Target, replication initiation protein from Enterobacteriaceae: MKLQEQQRKRLAESEIRLQLIKEGVIREGEEISVHSARKRWYAQRSLDAIKSRRKKAAERKRANRLAKLPYDEQRNEIARFILKRMPPDEAYWCTKERLEQLVARDLRQLELALTASPPH

Starting minibinder: MTIAEVRRQIDVAIDQLDRVTDEAEYDEVADDAGRLLIRLRRQIRAGGSPDDAAFFTSAQERFRAAVERWRARR

Folding the sequences together gives this model.
Amino acid sequence: MKLQEQQRKRLAESEIRLQLIKEGVIREGEEISVHSARKRWYAQRSLDAIKSRRKKAAERKRANRLAKLPYDEQRNEIARFILKRMPPDEAYWCTKERLEQLVARDLRQLELALTASPPH
Amino acid sequence: MTIAEVRRQIDVAIDQLDRVTDEAEYDEVADDAGRLLIRLRRQIRAGGSPDDAAFFTSAQERFRAAVERWRARR
């Protein structure tokens, strides 16, 4: 049995509580059992996983829509999307060269998203 | 799939675009052709020949033309 497991047993509630305070799951001095605090931590992780899955699904849907367009239309759509999401003052000063660099970056990301092979 | 196999499937998919009859069929075939073209670009970067690059450029133009022909007749 590892020394770290033994230390965790001896100090478990104190260290668990401190870690959960550090992660912002509970407040210092909050009257909550370690059991309830752990349940809150798991619920928070589940919500983060759901948000991550929704973001990935939206990105895949956009990638699928772009994949069937001719290349020049892909580039134009990516450029329009980049400019739409820029703060207005940043978009005003964005050079053609800067925009082309951002488009090229996003085209490489599209390529990777659409050609990723499943694991063997 | 090898580059040669991907090139053949691109030719088949682009030719099929001129034969599609409804939007659902078009969407399926265009998606297939687009993904094959994207796969080929990645393969050429990894180790393709100048001949493969020339094919890719030509295939992109043929794909665009086929899409435009579909849009004109839908």
């Amino acid at each position: 049995m590892k020394l770290q497991e033994q230390q965790r047993k001896r100090l478990a509630e104190s260290e668990i509580r401190l870690q959960l305070i550090k992660e912002g799951v509970i407040r210092e001095g909050e009257e909550i059992s370690v059991h309830s605090a752990r349940k809150r931590w798991y619920a928070q992780r589940s919500l983060d996983a759901i948000k991550s899955r929704r973001k990935k699904a939206a990105e895949r849907k956009r990638a699928n829509r772009l994949a069937k367009l001719p290349y020049d239309e892909q580039r134009n759509e990516i450029a329009r999307f980049i400019l739409k999401r820029m703060p207005p003052d940043e978009a005003y000063w964005c050079t053609k060269e800067r925009l082309e660099q951002l488009v090229a970056r996003d085209l490489r990301q599209l390529e990777l998203a659409l050609t990723a092979s499943p694991p063997h | 799939m090898t580059i040669a196999e991907v090139r053949r499937q691109i030719d088949v998919a682009i030719d099929q675009l001129d034969r599609v009859t409804d939007e659902a069929e078009y969407d399926e075939v265009a998606d297939d052709a687009g993904r094959l073209l994207i796969r080929l670009r990645r393969q050429i970067r990894a180790g393709g020949s100048p001949d493969d690059a020339a094919f890719f450029t030509s295939a992109q133009e043929r794909f665009r033309a086929a899409v435009e022909r579909w849009r004109a007749r839908r």

All structures and binding effects reported here were predicted by computation, not measured in the laboratory.

## Step 1: Gln60

The binder received histidine in place of Gln60, a helix 3 residue that lay against target Tyr71. The variant was predicted to fall behind the parent. It could not be placed reliably on the target, possibly because the rigid ring fitted poorly beside Tyr71.

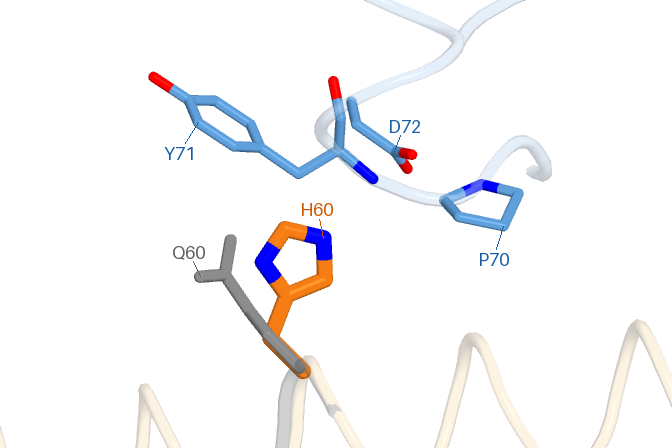
Histidine (orange) in place of Gln60 (gray), overlaid on the parent's pose, with target Pro70, Tyr71 and Asp72 (blue). These views use one predicted model apiece and draw its polar contacts as dashes; the text goes by what most predictions agree on, which may be fewer bonds.

## Step 2: Gln60

The same site next received aspartate in place of Gln60. The predicted result was improved binding, and this became the parent. Asp60 kept the Tyr71 contact and added a hydrogen bond to its backbone. Tyr71 begins a target helix, where exposed backbone NH groups probably suit a short carboxylate. Elsewhere, binder Asp31 met target Lys68, while binder Arg35 and Arg41 gained hydrogen bonds to the target's Leu114 backbone and Gln74, respectively.

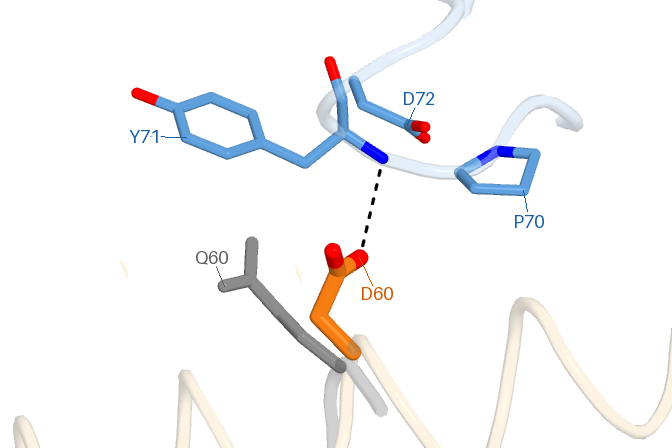
Aspartate in place of Gln60, with target Pro70, Tyr71 and Asp72.

## Step 3: Gln43

Helix 2 received arginine in place of Gln43, which had no persistent contact with the target. Computed affinity improved, and the mutation was carried forward. Arg43 also stayed clear of the target, so contacts did not explain the gain.

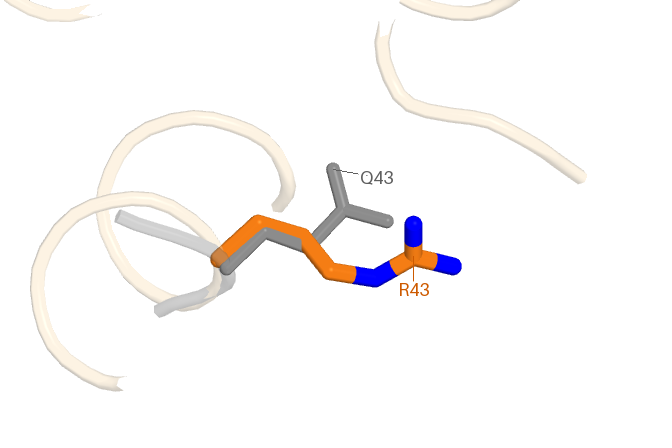
Arginine in place of Gln43, with no target residue close enough to draw.

## Step 4: Arg71

Glutamine in place of binder Arg71 altered the helix 3 residue that formed a salt bridge with target Glu73. This lowered predicted affinity. Gln71 made no lasting contact, suggesting that the charge pair had helped hold this end of the helix.

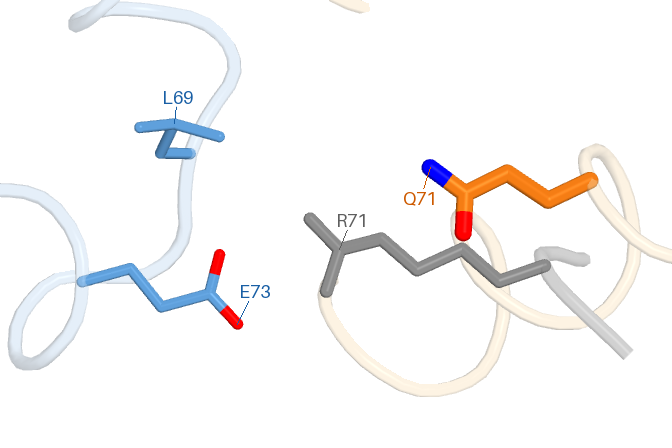
Glutamine in place of Arg71, with target Leu69 and Glu73.

## Step 5: Arg42

Leucine was tested in place of Arg42, which rested on target Glu111 and Thr115 from helix 2 and hydrogen-bonded to Thr115. The variant came out about level in the predictions, and the parent was retained. Leu42 touched both residues without the hydrogen bond, implying that nonpolar contact sufficed here.

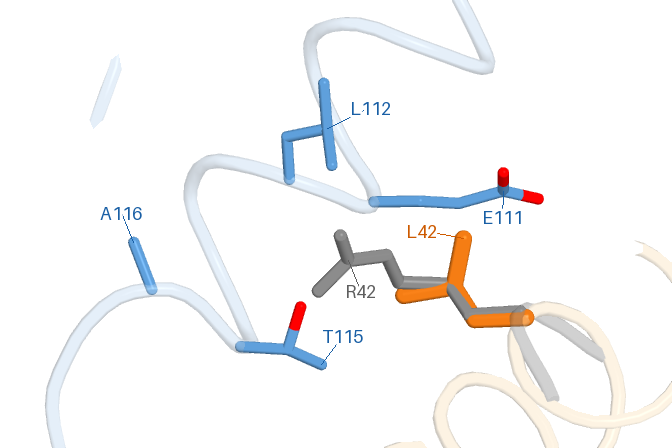
Leucine in place of Arg42, with target Glu111, Leu112, Thr115 and Ala116.

## Step 6: Ile38, Arg41 and Arg71

This step combined threonine in place of Ile38, proline in place of Arg41 and lysine in place of binder Arg71. Ile38 had contacted target Ala67 and Glu111. Arg41 had lain against target Tyr71 and Glu111, with a hydrogen bond to Gln74 and a salt bridge to Glu111, and Arg71 had paired with target Glu73.

The modelled result was a large loss of binding, with no dependable complex. Proline may have disrupted helix 2, but the mutations' effects could not be separated.

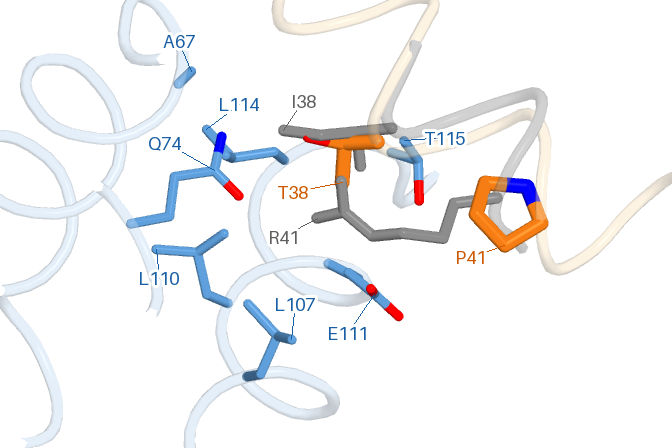
Threonine in place of Ile38 and proline in place of Arg41, overlaid on the parent's pose near target Ala67, Gln74 and Glu111.

## Step 7: Arg41

Phenylalanine in place of Arg41 changed only the binder residue linking target Tyr71, Gln74 and Glu111. Predicted affinity diminished sharply, and the binding position became uncertain. A phenyl ring can supply neither a salt bridge nor arginine's hydrogen bonds, which probably accounted for the decline.

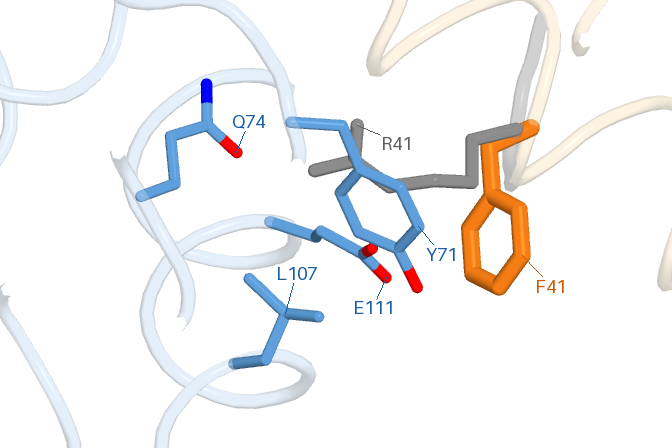
Phenylalanine in place of Arg41, overlaid on the parent's pose, with target Tyr71, Gln74, Leu107 and Glu111.

## Step 8: Asp60

The binder received tyrosine in place of Asp60, its link to the backbone of target Tyr71. This greatly lowered computed affinity and left no trustworthy arrangement of the two chains. Like histidine earlier, the uncharged ring was probably too bulky for a site that suited a small carboxylate.

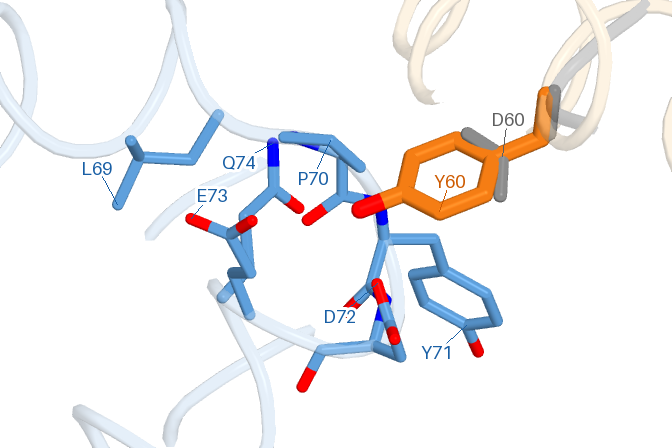
Tyrosine in place of Asp60, overlaid on the parent's pose, with target Leu69 through Gln74.

## Step 9: Arg35

Glutamine was tested in place of Arg35, which hydrogen-bonded from helix 2 to target Asn64 and the Leu114 backbone. The variant was predicted to trail the parent by far, and its placement was unresolved. Glutamine can donate hydrogen bonds but may have lacked the reach or charge needed here.

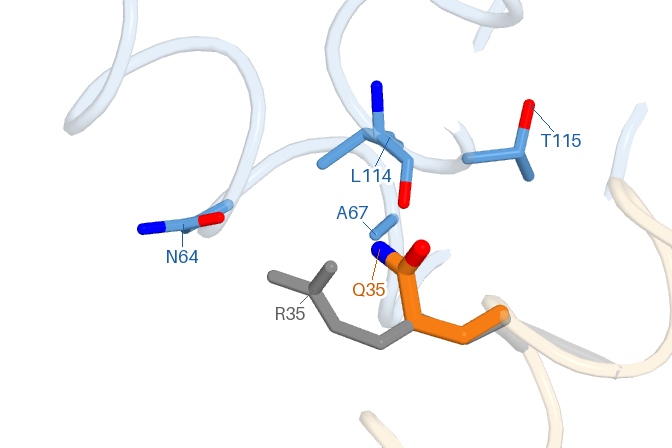
Glutamine in place of Arg35, overlaid on the parent's pose, with target Asn64, Ala67, Leu114 and Thr115.

## Step 10: Asp27, Arg45 and Phe63

The binder received glutamine in place of Asp27, tyrosine in place of Arg45 and leucine in place of Phe63. On helix 2, Asp27 had paired with target Lys68, and Arg45 had paired with target Glu111 while touching Arg108. On helix 3, Phe63 had covered target Lys68 and Pro70.

The expected result was much weaker binding, without a well-defined complex. Removing charge pairs and shrinking a nonpolar contact could each have contributed.

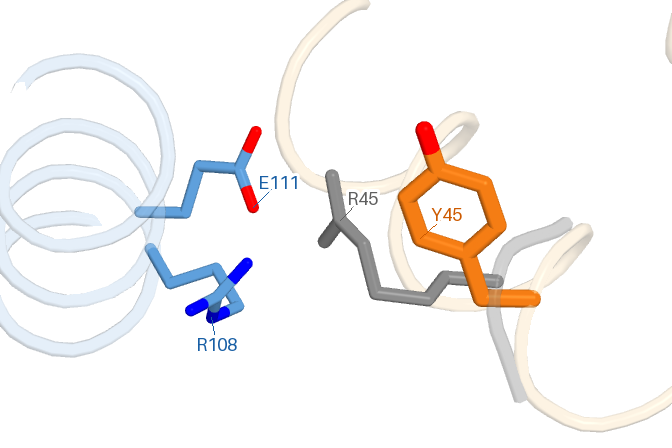
Tyrosine in place of Arg45, overlaid on the parent's pose, with target Arg108 and Glu111.

## Step 11: Arg41, Asp60 and Phe63

Glutamine in place of Arg41, asparagine in place of Asp60 and methionine in place of Phe63 altered binder residues touching target Lys68, Pro70, Tyr71, Gln74 and Glu111. Modelled affinity fell steeply, and no reliable binding position emerged. The lost charges or the lost ring may have mattered, but none was isolated.

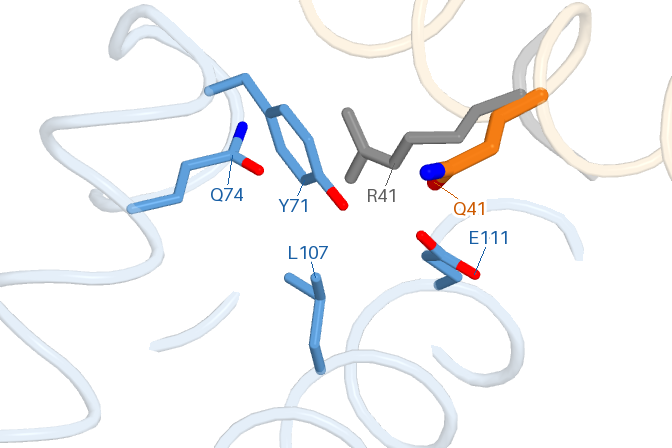
Glutamine in place of Arg41, overlaid on the parent's pose, with target Tyr71, Gln74, Leu107 and Glu111.

## Step 12: Ile38

Tyrosine in place of Ile38 changed the binder residue seated against target Ala67 and Glu111. This cut predicted affinity severely and left the complex uncertain. The long, polar-tipped ring probably fitted this patch less well than isoleucine's compact hydrocarbon.

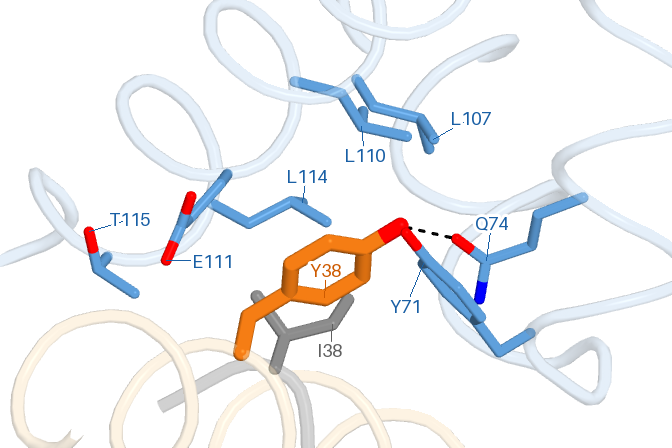
Tyrosine in place of Ile38, with target residues including Tyr71, Leu107, Glu111 and Leu114.

## Step 13: Phe63

Tryptophan was tested in place of Phe63, the binder's ring against target Lys68 and Pro70. The variant was computed to lie far behind the parent and could not be positioned with confidence. Aromatic character alone was evidently insufficient, and the larger ring may have crowded the target's loop.

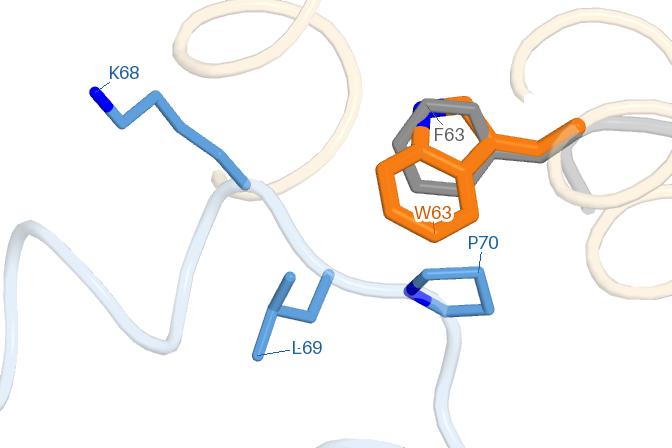
Tryptophan in place of Phe63, overlaid on the parent's pose, with target Lys68, Leu69 and Pro70.

## Step 14: Asp32, Arg42 and Arg45

Helix 2 received glutamine in place of Asp32, valine in place of Arg42 and lysine in place of Arg45. Asp32 had no regular target partner, Arg42 had touched target Glu111 and Thr115, and Arg45 had touched target Arg108 and paired with Glu111.

Binding was predicted to improve, and this became the parent. Gln32 remained out of contact, Val42 touched only Glu111, and Lys45 kept the salt bridge but left Arg108. Binder Asp31 and Arg35 lost their respective contacts with target Lys68 and the Leu114 backbone. These changes did not explain the gain, and no single mutation could be credited.

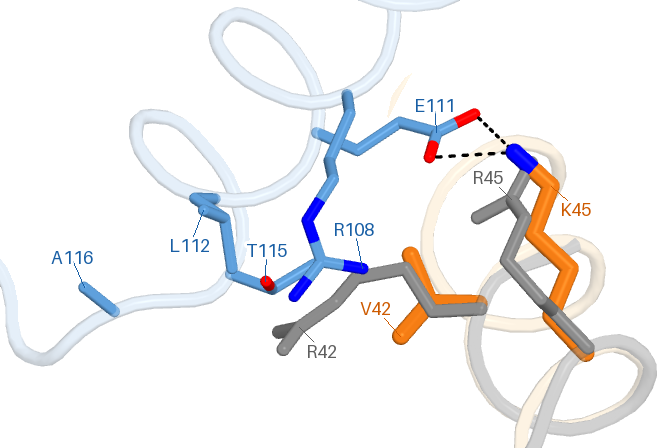
Valine in place of Arg42 and lysine in place of Arg45, with target residues including Arg108, Glu111 and Thr115.

## Step 15: Lys45

Glutamate in place of Lys45 reversed the charge of a binder residue paired with target Glu111. Predicted affinity dropped substantially. Glu45 sat close to Glu111, probably turning attraction into repulsion, and binder Arg41 lost its hydrogen bond to target Gln74.

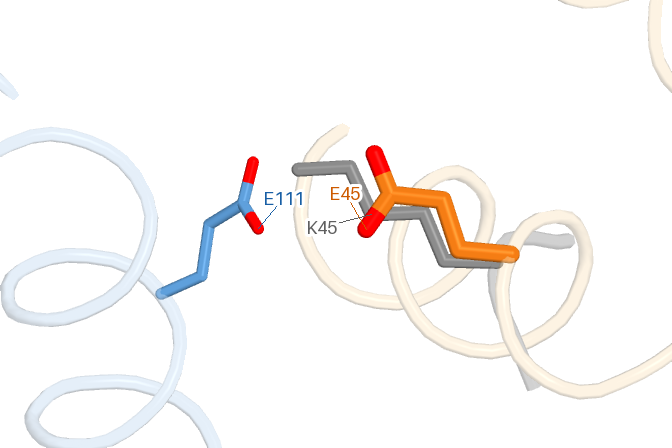
Glutamate in place of Lys45, with target Glu111.

## Step 16: Asp27, Pro50 and Asp60

The binder received alanine in place of Asp27, glycine in place of Pro50 and glutamine in place of Asp60. Asp27 had paired with target Lys68, Pro50 on helix 3 had no stable target contact, and Asp60 had bonded to the target's Tyr71 backbone.

This greatly lowered expected affinity and yielded no credible complex. Restoring Gln60 undid the gain-producing mutation of step 2, although the lost salt bridge and added flexibility may also have contributed.

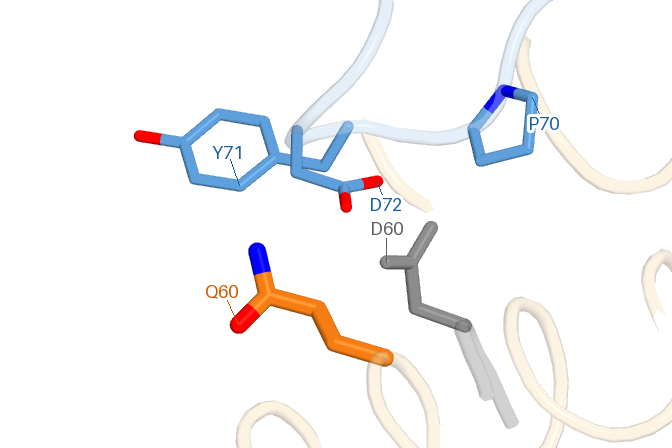
Glutamine in place of Asp60, with target Pro70, Tyr71 and Asp72.

## Resulting design and target preferences

Best design, from step 14: MTIAEVRRQIDVAIDQLDRVTDEAEYDEVADQAGRLLIRLRVRIKAGGSPDDAAFFTSADERFRAAVERWRARR

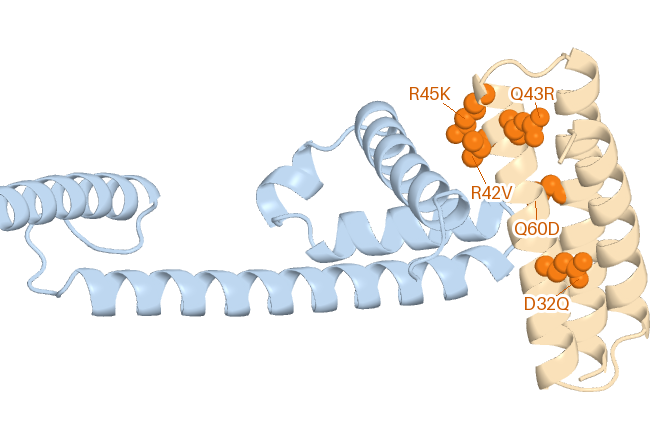
The final complex, with the target pale blue, the binder pale orange and side chains that differ from the start as orange spheres.

This design carried Gln32, Val42, Arg43, Lys45 and Asp60. It was predicted to bind far better than the starting binder, with a confidently modelled interface.

On helix 2, the predictions favored arginine at 35 for target Asn64, compact nonpolar isoleucine at 38 for Ala67 and Glu111, arginine at 41 for Tyr71, Gln74 and Glu111, and a positive charge at 45 for Glu111. Position 42 tolerated aliphatic side chains, and arginine was favored at 43 for reasons that remained unclear. Binder Asp27 paired with target Lys68 but was never mutated alone.

On helix 3, they favored aspartate at 60 for the target's Tyr71 backbone, phenylalanine at 63 for Lys68 and Pro70, and arginine at 71 for Glu73. Binder Phe56 and Arg64 added untested contacts with target Tyr71 and Pro70, respectively.

The predictions disfavored aromatic rings at binder positions 38, 41 and 60, a larger ring at 63, neutral glutamine at 35 or 71, and a negative charge at 45 facing target Glu111.